# Antibody Fv swaps against a lipocalin-like domain-containing protein

The target is a lipocalin-like domain-containing protein from unclassified Desulfobacterales.

Target sequence: MKTFKIALFLVLMTILQTGCGTMNNAPGGNVPEDIRRVFVGMWEGEYVDHEGNLLRTWMQNRSEDGTYTIVFFHHTEEGIYKSTQKGKWWIDRHRFYEIAPDVMEEPEIYRFEILSENEIRFRSIVKDYEFIDRRIQDCHDVETI

Starting Fv, numbered sequentially along each chain: VH: QVQLLESGAVLARPGTSVKISCKASGFTISNYSIHWVKQRPGQGLEWIGGNSEKNGELMYDPKFQGRVTITADTSTSTVFMELSSLRSEDTAVYYCARLNHGRFRYWGQGTLVTVSS VL: DIQMTQSPSSLSASVGDRVTITCKASQDISERLSWYQQKPEKAPKSLIYYADILEDGVPSRFSGSGSGTDYTLTISSLQPEDFATYYCLQSYSSPYTFGGGTKVEIK

The two are predicted to dock like this:
Amino acid sequence: MKTFKIALFLVLMTILQTGCGTMNNAPGGNVPEDIRRVFVGMWEGEYVDHEGNLLRTWMQNRSEDGTYTIVFFHHTEEGIYKSTQKGKWWIDRHRFYEIAPDVMEEPEIYRFEILSENEIRFRSIVKDYEFIDRRIQDCHDVETI
Amino acid sequence: QVQLLESGAVLARPGTSVKISCKASGFTISNYSIHWVKQRPGQGLEWIGGNSEKNGELMYDPKFQGRVTITADTSTSTVFMELSSLRSEDTAVYYCARLNHGRFRYWGQGTLVTVSS
Amino acid sequence: DIQMTQSPSSLSASVGDRVTITCKASQDISERLSWYQQKPEKAPKSLIYYADILEDGVPSRFSGSGSGTDYTLTISSLQPEDFATYYCLQSYSSPYTFGGGTKVEIK
């Protein structure tokens, strides 16, 4: 396999080099459509431990139909390992839900804060952590990265 | 299927100890939180302790701290609760239950402990 | 320690009645509140968690609501199988504490 550095570099360059418009389809459910629409699209994020070590990064697509695909890049001492999850997402009042049936017994639940159209903060209601998703303007399939 | 099967009823004397088992099937016990709940005859539910969903650390209600010990044997998929220095008010049904997202979704059938003076 | 004050301690109702049970926490518990049903000689059964999320298989006549310190379980149209004792639980901080229970009886 190519070195981890080369693979990560190619993925980042592909994302940065491709531009596309915002998602323009937002037929919603019964929740305020303008709030739900903010969550649709392509997103990236990272999780850093208390010591500042980057533990994982991700890229995901949240589709208008309530499905999602997320690709994680896990940073270990032995290298970077990729994993992919697919599932469903939805919003109920002020909570964000997601479930990937292959890896979860029940939905994960977050409180969220919309910082801008391009940044959303999520806080787990069960576990003691938070993260920020940042929008990316890339039209390609997350899974192929 | 997730199932919790507890050990049988116990008759004990005051001042002795009892150790109750909770055999788990359908999941790996080291990945989950198992707690214990007491119910005296005709009374409400009372939380005893269990491991934290957040970090796995054992927690006990102070009322039981020093008399209760919760342990696990992963090779037999069994969680134990030992209650020492038994008193008449320890006569109760003891449930094990698996905590998920802050609630007890799966329960054992309960173990009756009778402490006769 | 967080005290959970559940009321009423008992009630009598007829089939078809709307039943409301409340739990008040001594401090904000951030919706870490669950509801249980217990029938005689049986283990409790989880109904609702995180204040308002209904467990799979629980009839839609059950609903939960509330935030902060005040939480409510509602049965919109009581059925014969709903006669039981109901408990709330806070799991915001250790020690976890149950409400005192509400026995729902046939009138």
């Amino acid at each position: 396999m190519k070195t981890f550095k080369i693979a990560l570099f190619l993925v980042l360059m592909t994302i940065l080099q491709t531009g596309c418009g915002t998602m323009n389809n937002a037929p919603g459910g019964n929740v305020p459509e303008d709030i739900r629409r903010v969550f649709v699209g392509m997103w990236e994020g990272e999780y850093v431990d208390h010591e500042g070590n980057l533990l994982r990064t991700w890229m995901q697509n949240r589709s208008e139909d309530g499905t999602y695909t997320i690709v994680f890049f896990h940073h270990t001492e032995e290298g970077i390992y990729k994993s992919t999850q697919k599932g469903k997402w939805w919003i109920d009042r002020h909570r964000f839900y997601e479930i990937a049936p292959d890896v979860m017994e029940e939905p994960e639940i977050y409180r969220f804060e919309i910082l801008s159209e391009n940044e959303i903060r999520f806080r787990s209601i069960v576990k003691d952590y938070e993260f920020i998703d940042r929008r990316i303007q890339d039209c390609h399939d997350v899974e192929t990265i | 299927q997730v199932q919790l099967l507890e050990s049988g009823a116990v008759l004990a004397r005051p001042g002795t100890s009892v150790k109750i088992s909770c055999k788990a099937s359908g999941f790996t016990i080291s990945n989950y939180s198992i707690h214990w709940v007491k119910q005296r005859p005709g009374q409400g539910l009372e939380w005893i302790g269990g491991n934290s969903e957040k970090n796995g650390e054992l927690m006990y209600d102070p009322k039981f701290q020093g008399r209760v010990t919760i342990t696990a044997d992963t090779s037999t998929s069994t969680v134990f609760m030992e209650l020492s220095s038994l008193r008449s008010e320890d006569t109760a049904v003891y449930y094990c239950a698996r905590l998920n997202h802050g609630r007890f979704r799966y329960w054992g059938q309960g173990t009756l402990v009778t402490v006769s003076s | 320690d967080i005290q959970m004050t559940q009321s009423p301690s008992s009630l009598s109702a007829s089939v078809g009645d709307r039943v409301t049970i409340t739990c008040k926490a001594s401090q904000d518990i951030s919706e870490r509140l669950s509801w249980y049903q217990q029938k005689p000689e049986k283990a409790p059964k989880s109904l609702i968690y995180y204040a308002d999320i209904l467990e799979d298989g629980v009839p839609s006549r059950f609903s939960g609501s509330g935030s902060g310190t005040d939480y409510t379980l509602t049965i919109s149209s009581l059925q014969p199988e709903d006669f039981a004792t109901y408990y709330c639980l806070q799991s915001y901080s250790s020690p976890y504490t149950f409400g005192g229970g509400t026995k729902v009886e046939i009138k």

All structures and binding effects here, however believable, are computed rather than measured.

## 1. Heavy-chain R105W

Heavy-chain R105, in CDR-H3, forms a salt bridge with target E106. With tryptophan there, the design ranks far worse than its parent, the starting Fv. No reliable binding pose emerges, probably because a bulky, neutral ring cannot replace the charge pairing.

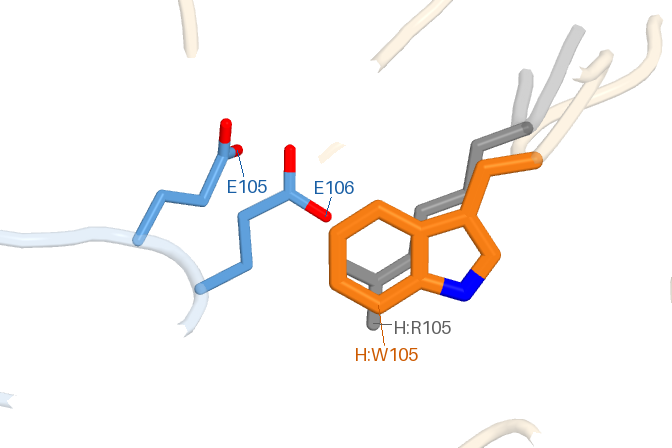
Heavy-chain R105W near target E105 and E106, with the old side chain gray, the new one orange and target residues blue. These views use one predicted model apiece and draw its polar contacts as dashes; some don't hold up in repeat predictions, and the text doesn't count them.

## 2. Heavy-chain N100D, light-chain Y49N

Heavy-chain N100 only grazes target E105 and E106, and light-chain Y49, a framework residue, has no consistent contact. The pair is predicted to bind far worse, with no dependable pose. An aspartate beside the target's glutamates could be repelled, though either swap may be responsible.

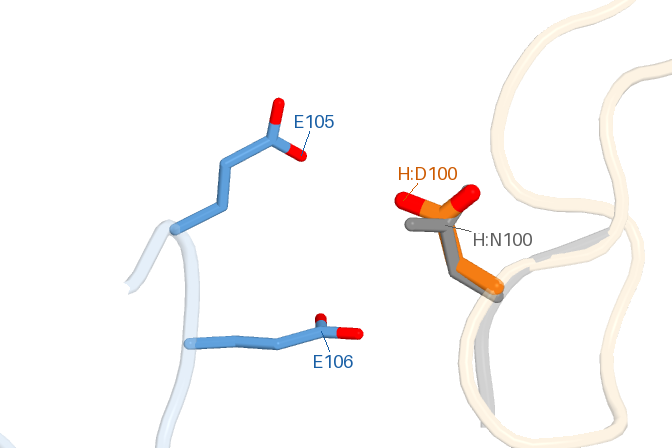
Heavy-chain N100D, overlaid on the parent's pose, with target E105 and E106.

## 3. Heavy-chain N100Y and R105T, light-chain Y49F

The same peripheral residues change, together with heavy-chain R105, the partner of target E106. This design ranks far worse and cannot be placed with confidence. Losing the arginine is a plausible cause, as in design 1, but the other swaps may contribute.

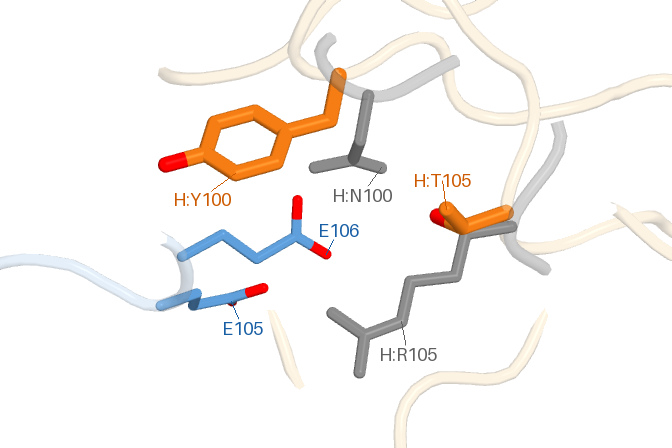
Heavy-chain N100Y and R105T beside target E105 and E106.

## 4. Heavy-chain H101Q, light-chain Y49H

Heavy-chain H101, in CDR-H3, hydrogen-bonds to target E106 and rests against it and V126. Light-chain Y49 makes no steady contact. The design ranks better and becomes the parent.

Heavy-chain Q101 keeps the E106 contacts, packs against target I109 and hydrogen-bonds to the backbone of P107 and I109. Light-chain H49 just brushes I109, while light-chain Y50 gains a hydrogen bond to target R111. Glutamine's flexible amide, able to donate and accept hydrogen bonds, seems suited to this exposed backbone, although neither swap is tested alone.

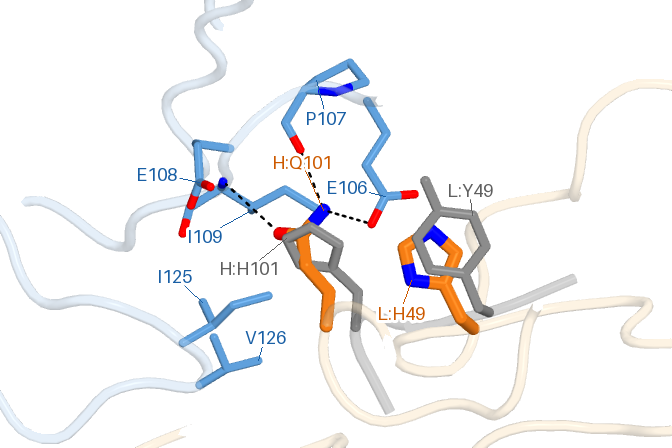
Heavy-chain H101Q and light-chain Y49H with target E106, P107, I109 and V126.

## 5. Heavy-chain K54I, light-chain D52Q

Heavy-chain K54, in CDR-H2, lies against target D128, and light-chain D52, in CDR-L2, forms salt bridges with target R93 and R95. Predicted binding is far worse, and the pose becomes uncertain. Neutralizing the aspartate between those arginines may be costly, but the isoleucine could also matter.

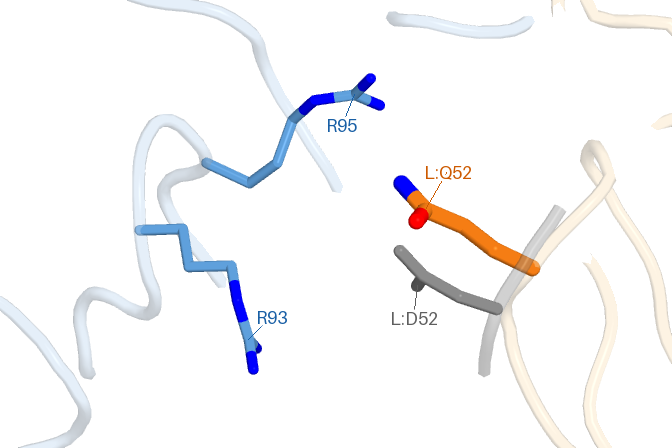
Light-chain D52Q with target R93 and R95.

## 6. Heavy-chain R98T, light-chain Y50F

Heavy-chain R98, at the base of CDR-H3, pairs with target E105. Light-chain Y50, in CDR-L2, packs against target R95 and I125 and hydrogen-bonds to R111. Together the swaps rank far worse, giving no trustworthy pose. A charge and a hydroxyl disappear at once, so this design cannot separate their effects.

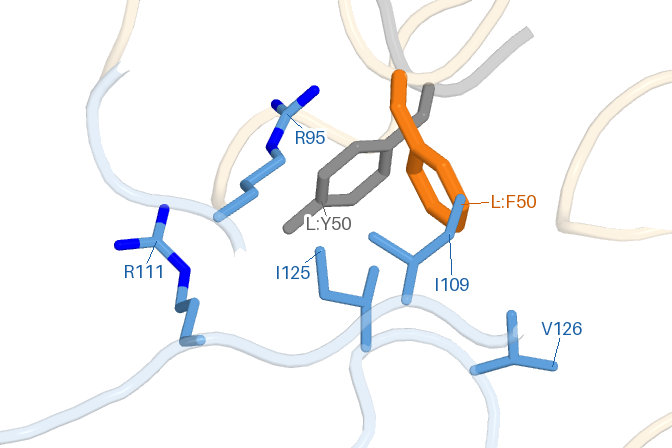
Light-chain Y50F among target R95, R111 and I125.

## 7. Heavy-chain R98S and R105N

These heavy-chain arginines form salt bridges with target E105 and E106, respectively. The result ranks far worse, without a settled pose. Short, neutral side chains presumably lack both the reach and the charge to hold this acidic loop.

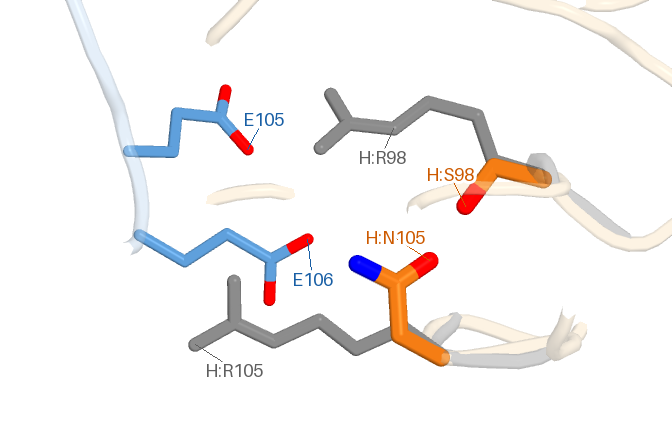
Heavy-chain R98S and R105N, overlaid on the parent's pose, with target E105 and E106.

## 8. Heavy-chain Y32K, light-chain D52H

Heavy-chain Y32, in CDR-H1, hydrogen-bonds to target E105, while light-chain D52 pairs with target R93 and R95. The design is predicted to bind far worse, and no convincing complex forms. Lysine might in principle suit E105, but histidine gives up the negative charge facing the arginines. That echoes design 5, again with a second swap clouding the cause.

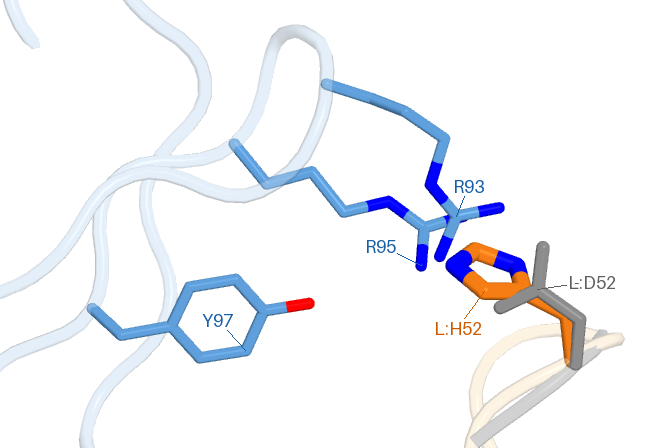
Light-chain D52H, overlaid on the parent's pose, with target R93, R95 and Y97.

## 9. Light-chain S30Y

Light-chain S30, in CDR-L1, sits at the edge of contact with target R111. Tyrosine here ranks worse. The ring finds no steady partner, and heavy-chain Q101 loses its hydrogen bond to the target I109 backbone while gaining contact with V126. The extra bulk may nudge the interface without adding anything useful.

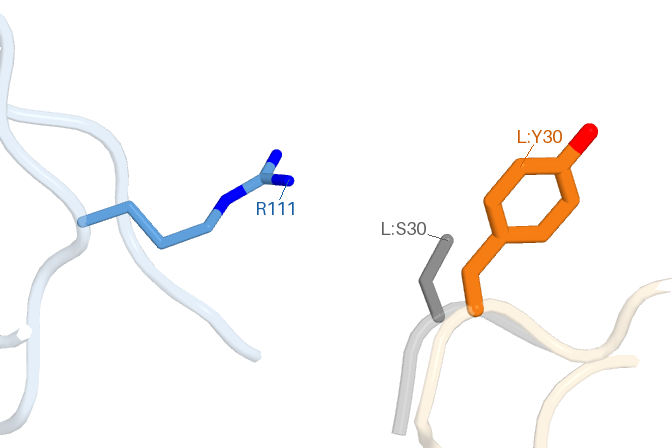
Light-chain S30Y near target R111.

## 10. Heavy-chain K54L and Q101D

Heavy-chain K54 touches target D128, and heavy-chain Q101 engages target E106 and the P107 and I109 backbone. The design ranks far worse and has no reliable pose. Aspartate is shorter, cannot donate the amide's hydrogen bonds and would put negative charge beside E106. That is a likely explanation, though the leucine's role is unresolved.

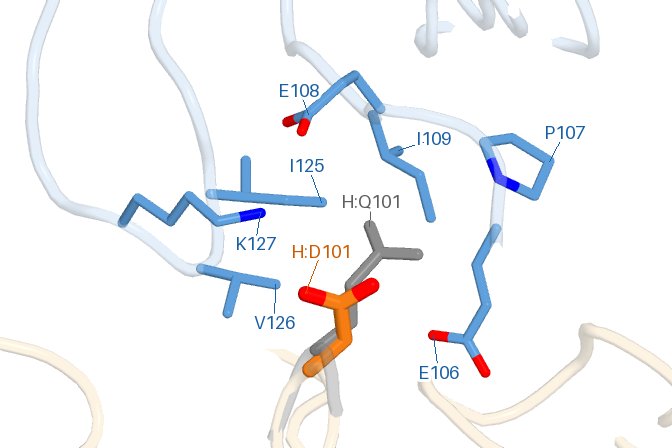
Heavy-chain Q101D with target E106, P107 and I109.

## 11. Heavy-chain K54Q, light-chain S30D and R32F

In the parent, heavy-chain K54 rests on target D128, light-chain S30 skims target R111, and light-chain R32, in CDR-L1, hydrogen-bonds to the target I125 backbone. This combination is predicted to bind far better and takes over as the parent.

Heavy-chain Q54 hydrogen-bonds to target Y47 and packs against Y129. Light-chain D30 forms a salt bridge with target R111, and light-chain F32 lies against target I125 and K127. Elsewhere, heavy-chain Q101 shifts its packing from target E106 and I109 to I125.

Adding an acid and removing an arginine probably makes CDR-L1 a better match for this basic surface, but no single swap can take the credit.

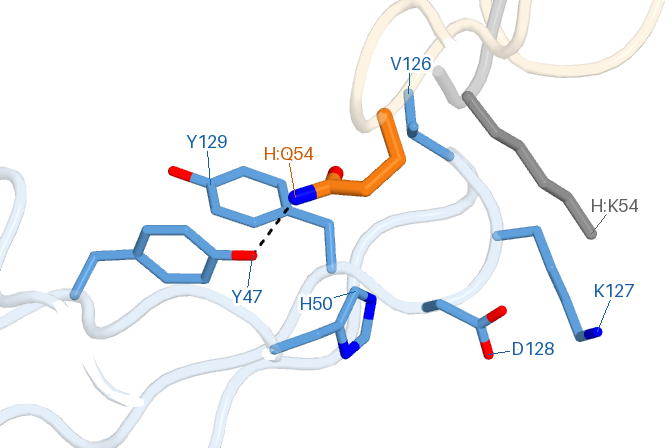
Heavy-chain K54Q with target Y47, D128 and Y129.

## 12. Heavy-chain R103E, light-chain Y92L

Heavy-chain R103, in CDR-H3, pairs with target E106. Light-chain Y92, in CDR-L3, packs against target K127 and hydrogen-bonds to it through its own backbone. The swaps rank far worse, leaving the pose in doubt. Reversing the charge beside E106 should turn attraction into repulsion, and losing the aromatic ring may add to the cost.

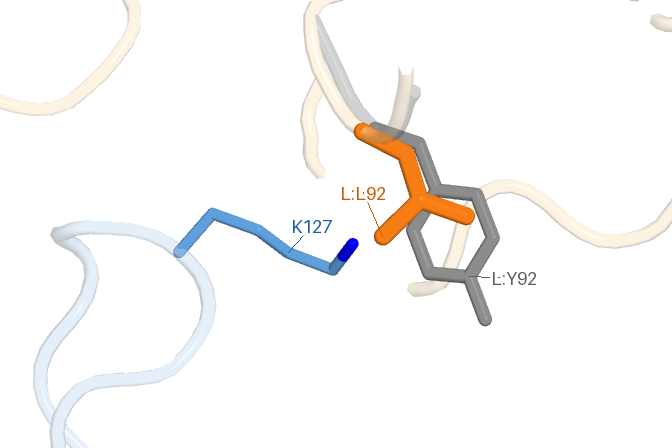
Light-chain Y92L, overlaid on the parent's pose, with target K127.

## 13. Light-chain Y50F

Light-chain Y50 packs against target R95, R111 and I125 and hydrogen-bonds to R111. On its own, this swap ranks better, and the design becomes the parent.

The ring keeps its packing but loses the hydrogen bond. Light-chain D30 gains a backbone hydrogen bond to target R111 and a salt bridge with R123, and light-chain E31 pairs with R111, although light-chain F32 leaves target I125. Removing the hydroxyl may free R111 to engage these acids. This also points to heavy-chain R98T as the problem in design 6, though that parent was different.

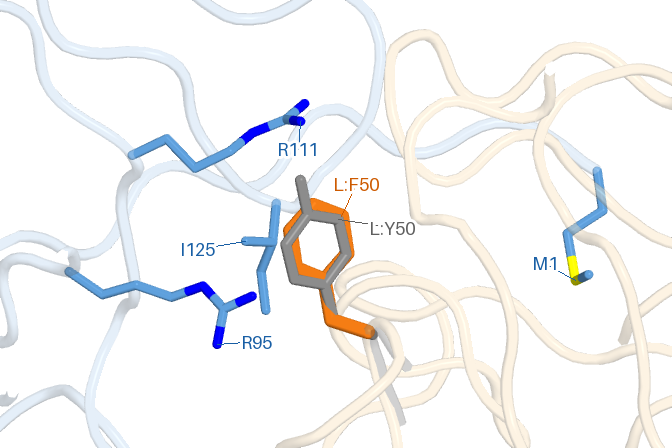
Light-chain Y50F with target R95, R111 and I125.

## 14. Light-chain D30L

Light-chain D30 forms salt bridges with target R111 and R123, plus a backbone hydrogen bond to R111. With leucine, predicted binding is far worse. The backbone bond survives, but the salt bridges vanish, and heavy-chain Q101 loses its bond to the target I109 backbone. Along with design 9, this suggests the position needs negative charge rather than bulk.

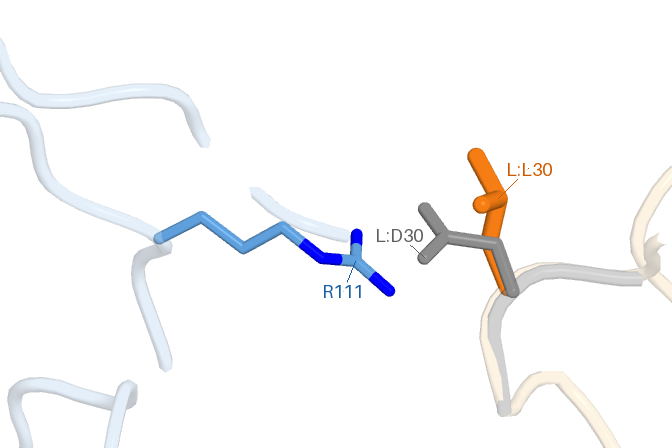
Light-chain D30L near target R111, with the parent overlaid on the new pose.

## 15. Heavy-chain N51W, light-chain Y92D

Heavy-chain N51, in CDR-H2, has no steady target contact, while light-chain Y92 packs against and hydrogen-bonds to target K127. The design ranks far worse.

Light-chain D92 keeps the backbone bond and gains a salt bridge with K127, while heavy-chain W51 finds no partner. Contacts with target V126, R93 and the I109 backbone are lost elsewhere. The tryptophan may distort its loop, or the tyrosine's packing may matter more than the new charge pair; the contacts do not settle it.

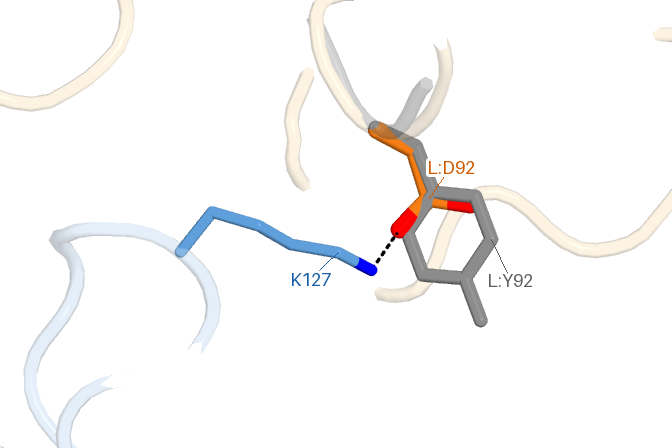
Light-chain Y92D with target K127.

## What the predictions favor

Design 13 is the best overall and ranks far better than the start, with a confidently modelled interface. It carries heavy-chain K54Q and H101Q and light-chain S30D, R32F, Y49H and Y50F.

Final sequence: VH: QVQLLESGAVLARPGTSVKISCKASGFTISNYSIHWVKQRPGQGLEWIGGNSEQNGELMYDPKFQGRVTITADTSTSTVFMELSSLRSEDTAVYYCARLNQGRFRYWGQGTLVTVSS VL: DIQMTQSPSSLSASVGDRVTITCKASQDIDEFLSWYQQKPEKAPKSLIHFADILEDGVPSRFSGSGSGTDYTLTISSLQPEDFATYYCLQSYSSPYTFGGGTKVEIK

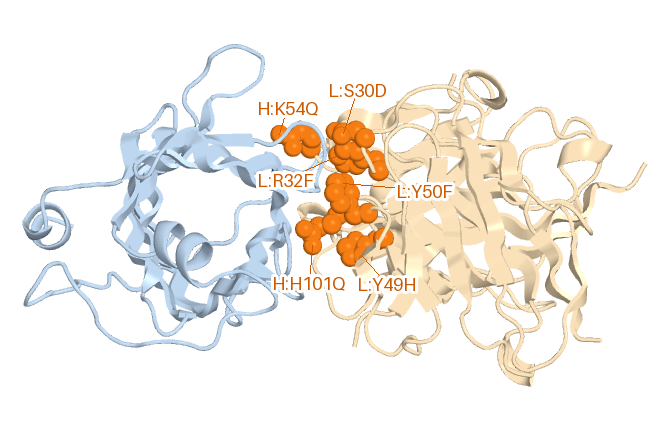
The final complex, with the target pale blue, the binder pale orange and side chains that differ from the start as orange spheres.

The predictions favor matching charge across two patches. The target's acidic E105 and E106 suit heavy-chain arginines at 98, 103 and 105, supported by heavy-chain Y32. Its basic R93, R95, R111 and R123 suit light-chain D30, E31 and D52. Single swaps give the clearest support for heavy-chain R105 and light-chain D30.

Around these, the models favor light-chain F50 against target R95, R111 and I125, and light-chain F32 and Y92 against target K127. Heavy-chain glutamines at 101 and 54 reach the target's P107 and I109 backbone and its Y47, respectively, though the evidence for these and for F32 and Y92 comes from combined swaps.

The predictions argue against removing the paired charges, placing acids in CDR-H3 near target E105 and E106, or putting bulky neutral side chains at light-chain 30.